# Refining a minibinder against a peptidylprolyl isomerase

The target was a peptidylprolyl isomerase with this sequence: MRLSSVSAAITLLLASVSALDKPLDIHIEHSTECSRKSARGDKVEVHYRGTLAADGSEFDASYNRGTPLSFHVGKGQVIKGWDEGLLDMCPGDKRRLTIQPEWGYGAKGMGPIPANSVLVFETELVGIAGVKRDEL

The starting binder was: EEEKELYKKQLEKQKAIAAEMEDYLKENKEYLTEEEREKYKKYLEQMIEFIKEGDINFENGDYKNYKLVMYYALFQRFLQQVKKLVKKKKQ

This is the structural model for those sequences.
């Protein structure tokens, strides 16, 4: 009987570890067509809402400032999960990014973001600098 | 060299917002509970530590992969939260 209980606990623990291995999960919420998608090095504008996966609490949102965040994607100006998760998007596209801490704010955390936090970002690509937004 | 100038400008913005938050917390201490003061003092200490790391990287000529834009957005949020809290308590 005790051996059976130990086996069940070990199995449950292994399953939990396997479920947490992926550093970036991309869920496409809205996808459009365009002639030119975001690429590494582009200066992009992104609206976002960031929440902790653990409790759903919001730690940041561009909407509270009224302007999208502007940065060069793929250049280390933002967290790794963003640098990888915001490529190949058309203006107007929306994605939910689930980001493990190693591609987020890491082991240190920052403010309301605890150490080793899994992050959820709702994102919208607003525009790409120098690219005209055409409606087909 | 464009990376160096952008890094320097971003780092200066972060120093300015940390200084503003420090001054704001001192000037409005009476409107905050002890718990609120300790919370935002901790946030400010984390901001200052991040900026110190940024200064070291800049002095070493390392201008890559430091998430400066992302952290500045968080710092703006922290300051906005303190200001909103104080304004609510003054009403």
């Amino acid at each position: 009987m005790r051996l059976s209980s130990v086996s069940a606990a070990i199995t449950l623990l292994l399953a939990s570890v396997s479920a947490l291995d992926k550093p970036l999960d991309i869920h496409i919420e809205h996808s459009t067509e365009c002639s030119r998608k975001s690429a590494r090095g582009d200066k992009v504008e992104v609206h976002y809402r960031g929440t902790l996966a653990a409790d759903g609490s919001e730690f940041d949102a561009s909407y509270n400032r009224g302007t999208p965040l502007s940065f060069h994607v793929g250049k280390g100006q933002v967290i790794k999960g963003w640098d990888e998760g915001l490529l190949d998007m058309c203006p107007g596209d929306k994605r939910r990014l689930t980001i493990q801490p190693e591609w987020g704010y890491g082991a240190k955390g920052m403010g309301p973001i605890p150490a080793n936090s899994v992050l959820v970002f709702e994102t919208e690509l607003v525009g790409i600098a120098g690219v005209k937004r055409d409606e087909l | 060299e464009e990376e160096k100038e952008l890094y320097k400008k971003q780092l200066e913005k972060q120093k300015a917002i940390a200084a503003e938050m420090e001054d704001y917390l001192k000037e409005n201490k009476e409107y905050l509970t002890e718990e609120e003061r300790e919370k935002y003092k901790k946030y400010l200490e984390q901001m200052i530590e991040f900026i110190k790391e940024g200064d070291i990287n800049f002095e070493n000529g390392d201008y890559k992969n430091y998430k400066l834009v992302m952290y500045y957005a968080l710092f703006q949020r922290f300051l906005q939260q303190v200001k909103k809290l104080v304004k609510k308590k003054k009403q």

All structures and effects on binding described here were computational judgments of a modelled interface, not measurements.

## The binder's third helix and its neighbours

Round 1 made Q46E and L74Y in the starting design, which served as the template. Binder Gln46 had touched target Met110 and hydrogen-bonded to the Gly111 backbone, while binder Leu74 had nestled against target Asp60, Tyr105, Met110 and Ile113. Predicted affinity was far lower. The binder could not be placed reliably, so neither mutation could be singled out.

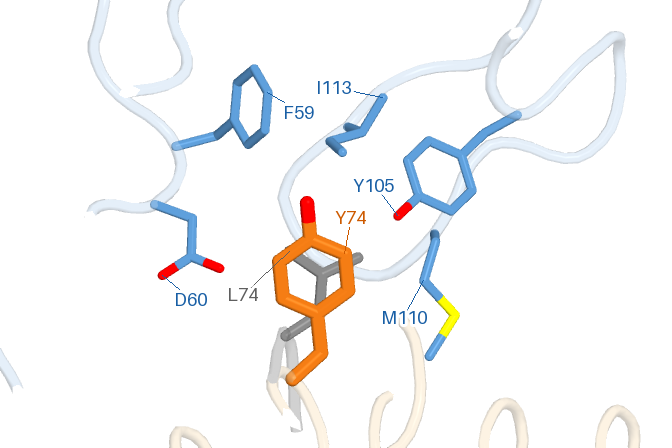
L74Y, with the old side chain gray, the new one orange, and target Phe59, Asp60, Tyr105, Met110 and Ile113 blue. Here and below, any dashes link polar atoms that lie close in one sampled model; the discussion ignores those that don't recur across predictions.

Round 2 tried L6V in the binder's first helix, where Leu6 had no consistent target contact. Predicted binding was essentially unchanged. Val6 only grazed target Gln77, suggesting a peripheral position.

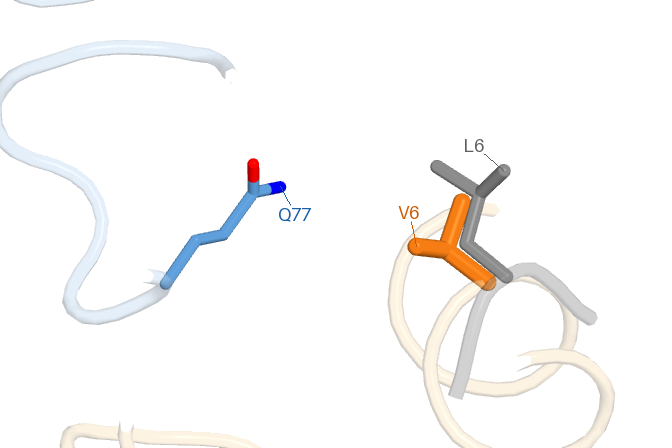
L6V beside target Gln77.

Round 3 combined A73R, L74Q and R77D in the third helix. Next to the binder's Leu74, the Ala73 backbone had hydrogen-bonded to target Arg65. Binder Arg77 had lain along target Glu58, Phe59 and Asp60, forming a salt bridge with Glu58. The variant underperformed badly in silico. Asp77 gained a salt bridge to target Arg65 but approached target Asp60, while binder Arg73 pressed against that same arginine. Gln74 only brushed leucine's former partners. Charge repulsion and weaker hydrophobic packing probably contributed.

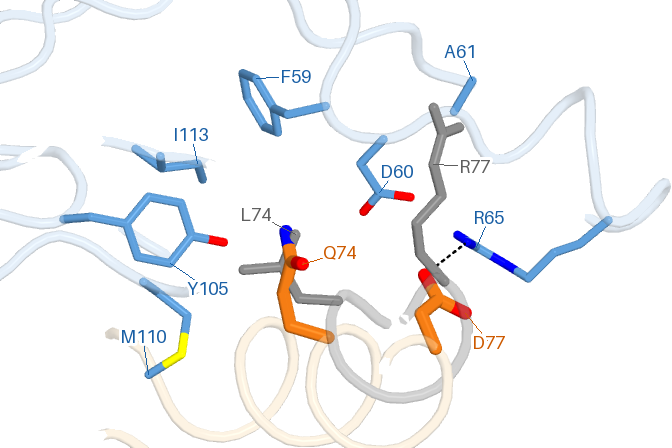
L74Q and R77D among target Asp60, Arg65, Tyr105 and Met110.

In round 4, F78E replaced a third-helix ring that had covered target Met110, Gly111 and Pro112. It was predicted to impair binding severely. Glu78 reached only Pro112, and binder Leu68 and Met70 lost backbone hydrogen bonds to target Gln77. A carboxylate probably suited this nonpolar loop poorly.

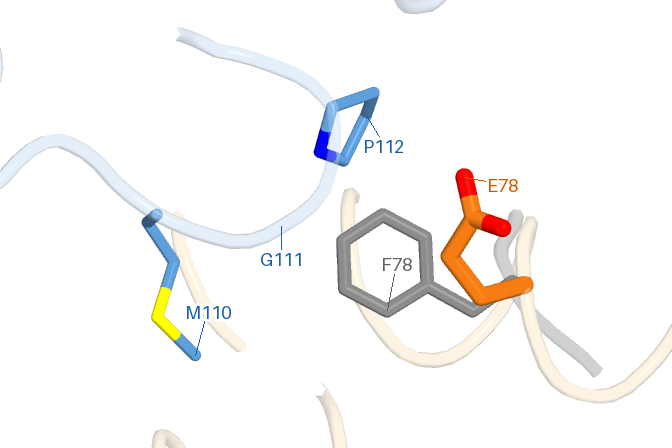
F78E against target Met110, Gly111 and Pro112.

Round 5 introduced A73P where the binder backbone had bonded to target Arg65. The variant was predicted to bind far worse. Pro73 lost that bond and skimmed target Tyr48, Asp60 and Leu69, while binder Lys67 lost its backbone bond to target Gly76. Proline cannot donate a helical hydrogen bond and may have distorted the helix.

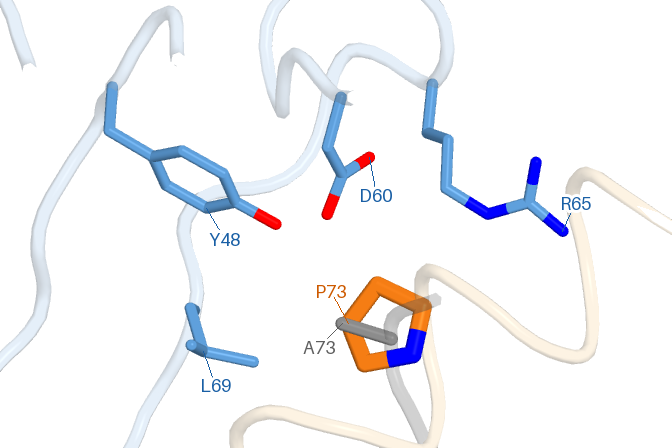
A73P near target Tyr48, Asp60, Arg65 and Leu69.

Round 6 brought together Y43W, Y71R and A73V. Besides altering the Arg65-facing alanine, it replaced binder Tyr43, which had rested on target Gly111 and Pro112, and binder Tyr71, which had met target Tyr105 and Met110. Predicted affinity fell steeply. No dependable binding arrangement emerged, leaving the cause unresolved.

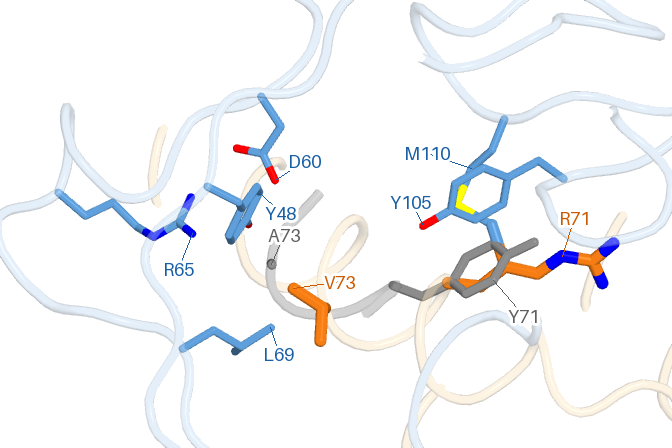
A73V and Y71R with target Arg65, Leu69, Tyr105 and Met110.

Round 7 paired L74M, at the leucine spanning target Asp60 and Ile113, with Q76K, at a glutamine that had leaned on target Arg65. The pair strongly underperformed in silico. Met74 retained only target Tyr105 and Met110, Lys76 made no lasting contact, and binder Arg77 switched its salt bridge to target Asp60, nearing target Arg65. Poorer packing, crowded positive charge or both could have been responsible.

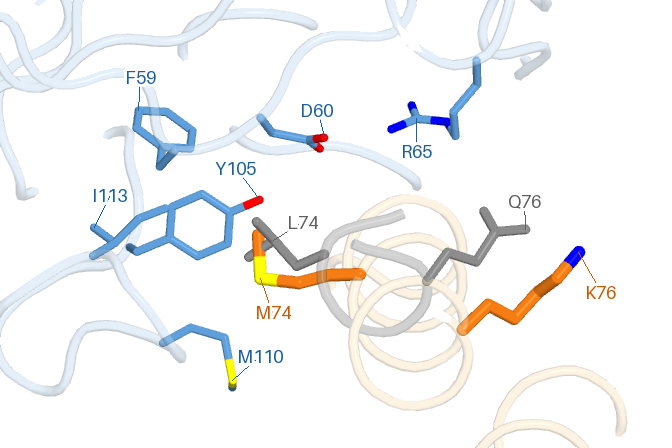
L74M and Q76K with target Asp60, Arg65, Met110 and Ile113.

## Around the target's Gly76–Ile79 loop

Round 8 made Q46F, N65T and M70F. Binder Gln46 had engaged target Met110 and Gly111, and binder Asn65 had grazed target Lys75 and Gly76. Binder Met70, backbone-bonded to target Gln77, had occupied a pocket of target Val78, Ile79, Trp82, Tyr105 and Phe121. Binding was predicted to be much worse. The complex was too uncertain to interpret, although a rigid ring may have fitted that pocket poorly.

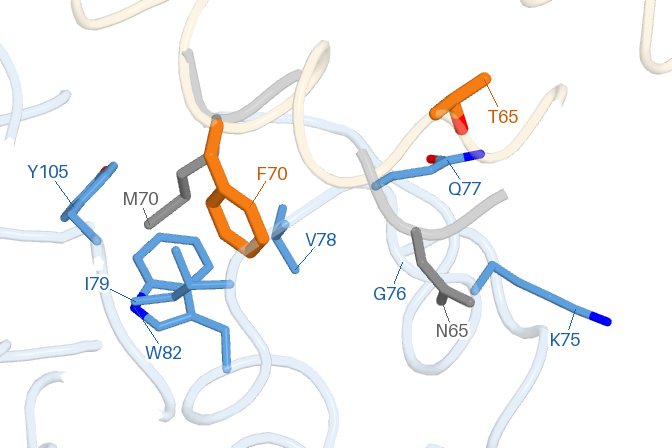
M70F and N65T laid onto the earlier design's pose, near target Gly76, Val78, Ile79 and Trp82.

Round 9 tested K67Q in the binder loop preceding the third helix. Lys67 had contacted target Val78 and Ile79 and hydrogen-bonded to the backbones of target Gly76 and Gly104. Predicted affinity dropped sharply. Gln67 kept the packing but lost those bonds, and the third helix lost contacts with target Arg65 and Ile113, suggesting a wider loosening.

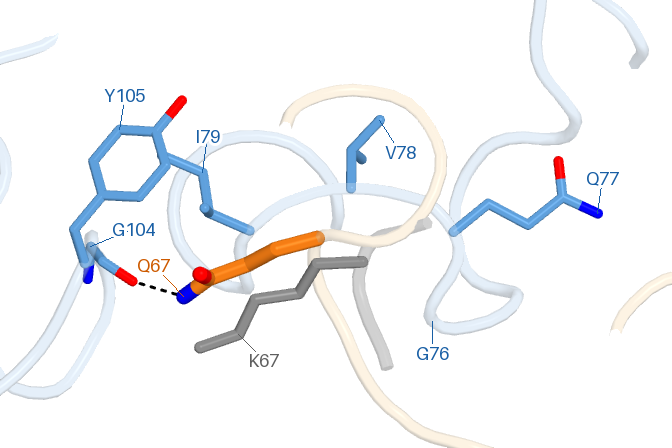
K67Q beside target Gly76, Val78, Ile79 and Gly104.

Round 10 coupled K67Q with R77Q, replacing the arginine that had bridged to target Glu58. This variant roughly matched the template in silico and was not adopted. Binder Gln67 now held the backbone bond to target Gly76, while binder Gln77 touched target Asp60 and hydrogen-bonded to target Arg65. R77Q apparently offset the cost of K67Q.

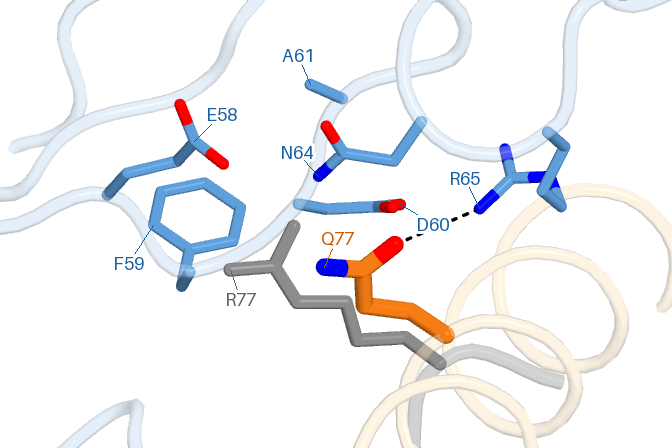
R77Q among target Glu58, Asp60, Asn64 and Arg65.

## The target's Tyr105 and Arg65 surfaces

In round 11, Y71K replaced the binder ring lying against target Tyr105 and Met110. The mutation was predicted to impair binding greatly. Lys71 scarcely reached Tyr105, and binder Met70 and Leu74 lost contact with target Tyr105 and Ile113, respectively. The ring probably helped seat its neighbours as well as supplying its own packing.

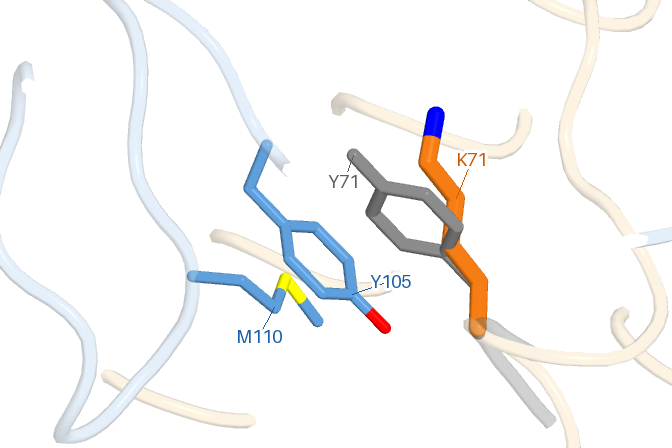
Y71K facing target Tyr105 and Met110.

Round 12 applied Y72R and Q80L to the third helix of the still unchanged template. Tyr72 had lacked a stable target partner, and Gln80 had touched target Arg65. Predicted affinity was higher, and this variant became the template. Arg72 and Leu80 made only glancing contact with target Leu69 and Arg65, respectively. Binder Tyr66 took over from Lys67 along the target's Gly76–Ile79 loop, forming a backbone bond with Ile79. The mutated residues' own contacts did not explain the gain.

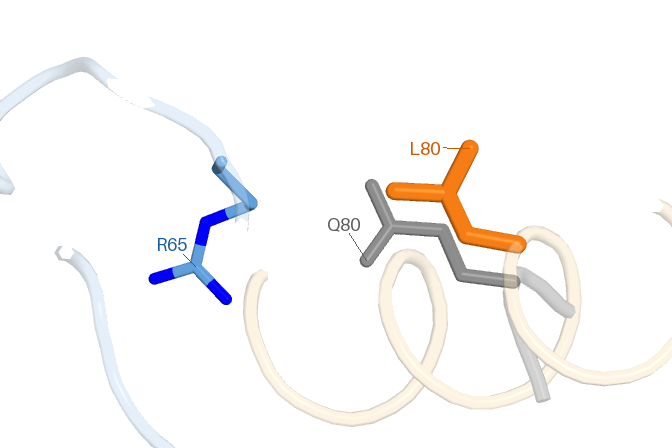
Q80L beside target Arg65.

Round 13 tried R77Q alone. In the new template, Arg77 had formed a salt bridge with target Glu58, bonded to the Phe59 backbone and touched Asp60. The mutation was predicted to improve binding and was carried forward. Binder Gln77 again contacted target Asp60 and hydrogen-bonded to target Arg65, while binder Lys67 regained its Gly76 bond and Tyr66 withdrew. A neutral amide probably suited this patch of mixed charges.

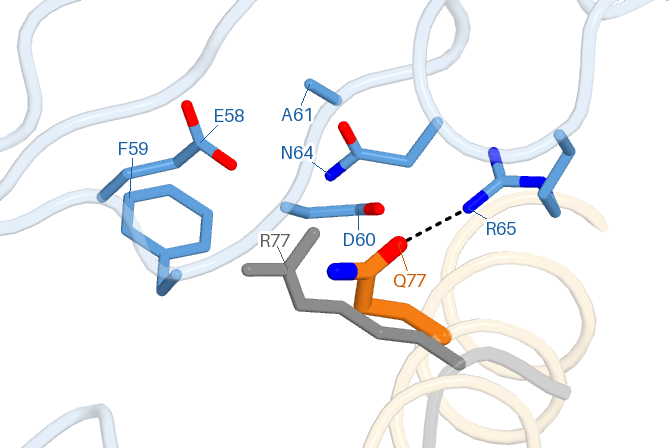
R77Q with target Glu58, Phe59, Asp60 and Arg65.

Round 14 combined L6H, A73G and L74Q. Binder Leu6 had by now contacted target Gln77, binder Ala73 had met target Leu69, and binder Leu74 had kept its original partners. The variant was predicted to bind much worse. His6 hydrogen-bonded to target Gln77, but Gly73 left target Leu69 and Gln74 lost target Met110 and Ile113. Reduced hydrophobic packing and glycine's flexibility were plausible causes.

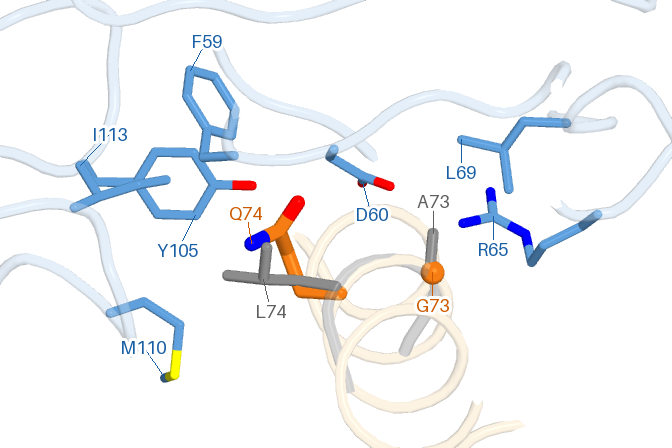
L74Q and A73G near target Asp60, Leu69, Met110 and Ile113.

## The target's Trp82 pocket and its rim

Round 15 made M70Q at the methionine occupying the target's Trp82 pocket. Predicted affinity held about level, and the template stayed as it was. Gln70 lost target Tyr105 and Phe121 but hydrogen-bonded to the target's Ile79 backbone. That bond may have balanced the lost packing.

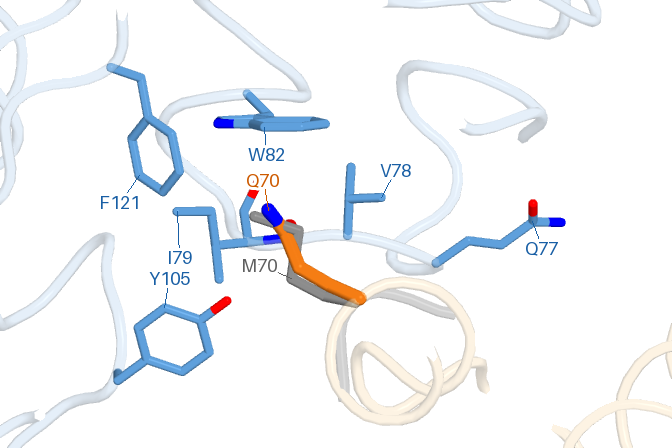
M70Q among target Ile79, Trp82, Tyr105 and Phe121.

Round 16 joined the same pocket mutation, M70Q, with Q14M and L68P. Binder Gln14 had made no regular target contact, and Leu68, at the start of the third helix, had skimmed target Gly76 and Gln77. The combination outperformed the template in silico and replaced it. Pro68 rested on target Gln77, Gln70 bonded to target Ile79 while also reaching target Tyr105, and Met14 remained unengaged. Binder Phe50 and Val69 gained contact with target Met110 and Phe71, respectively. Proline often suits a helix's first turn and may have steadied this one, though its effect was not isolated.

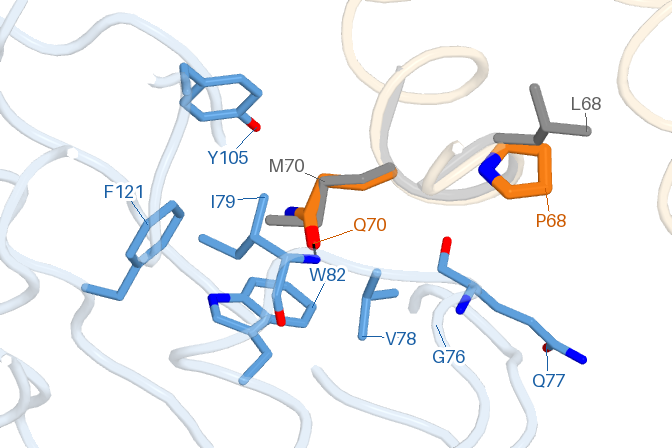
M70Q and L68P with target Gln77, Ile79, Trp82 and Tyr105.

Round 17 introduced Y66L, K67S and F78I. Binder Tyr66 had grazed target Gly76, Lys67 had engaged target Gly76, Val78 and Ile79, and Phe78 had covered target Met110 through Pro112. Predicted binding was about the same, so the template was retained. Leu66 stayed marginal, Ser67 added hydrogen bonds to the target's Val78 and Ile79 backbone, and Ile78 touched only target Pro112. Gains and losses may have cancelled. Glu78 had shown the same reduced reach in round 4, hinting that its charge had mattered.

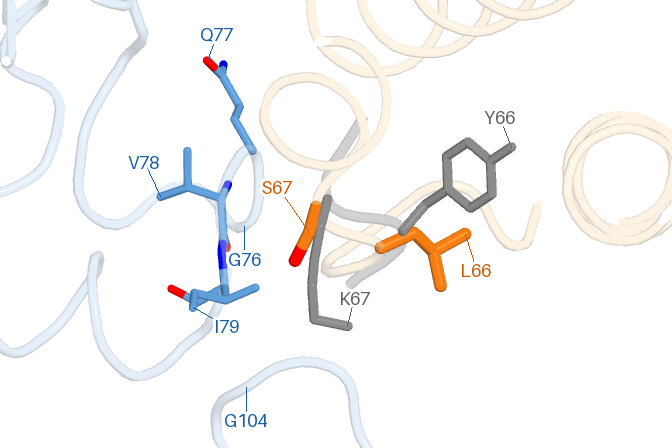
K67S and Y66L beside target Gly76, Val78 and Ile79.

## The whole interface

The best design came from round 16 and carried Q14M, L68P, M70Q, Y72R, R77Q and Q80L. It was predicted to bind far better than the starting design, with a confidently modelled interface.

Its sequence was: EEEKELYKKQLEKMKAIAAEMEDYLKENKEYLTEEEREKYKKYLEQMIEFIKEGDINFENGDYKNYKPVQYRALFQQFLLQVKKLVKKKKQ

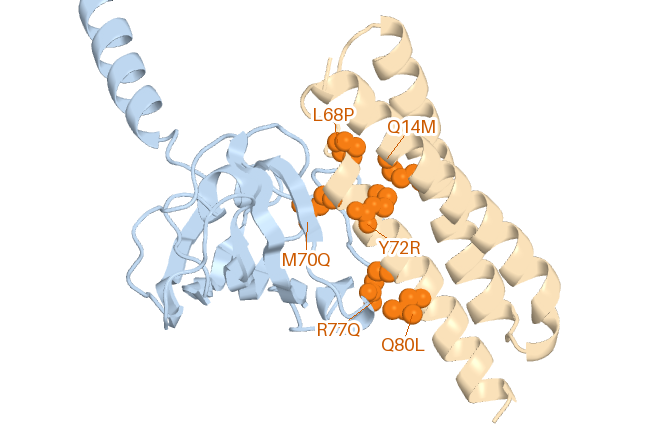
The final complex, with the target pale blue, the binder pale orange and side chains that differ from the start as orange spheres.

The predictions favored a binder whose residues 67–70 made backbone hydrogen bonds with target Gly76 and Gln77. Position 70 accepted a flexible methionine or glutamine in the target's Trp82 pocket, and proline at 68 belonged to the best combination. Along the third helix, the preferred side chains were an aromatic at 71, alanine at 73, leucine at 74 and a hydrophobic residue at 78. Binder Tyr71, Leu74 and Phe78, joined by Tyr43 and Gln46, covered target Tyr105 and the Met110–Ile113 loop. Near target Asp60 and Arg65, neutral glutamine was favored at binder position 77.

The clearest things to avoid in silico were charged replacements for the rings at 71 and 78, proline within the helix at 73, and K67Q without a compensating mutation. Every variant that replaced binder Leu74 or Gln46 was also predicted to bind far worse, although each carried other mutations too.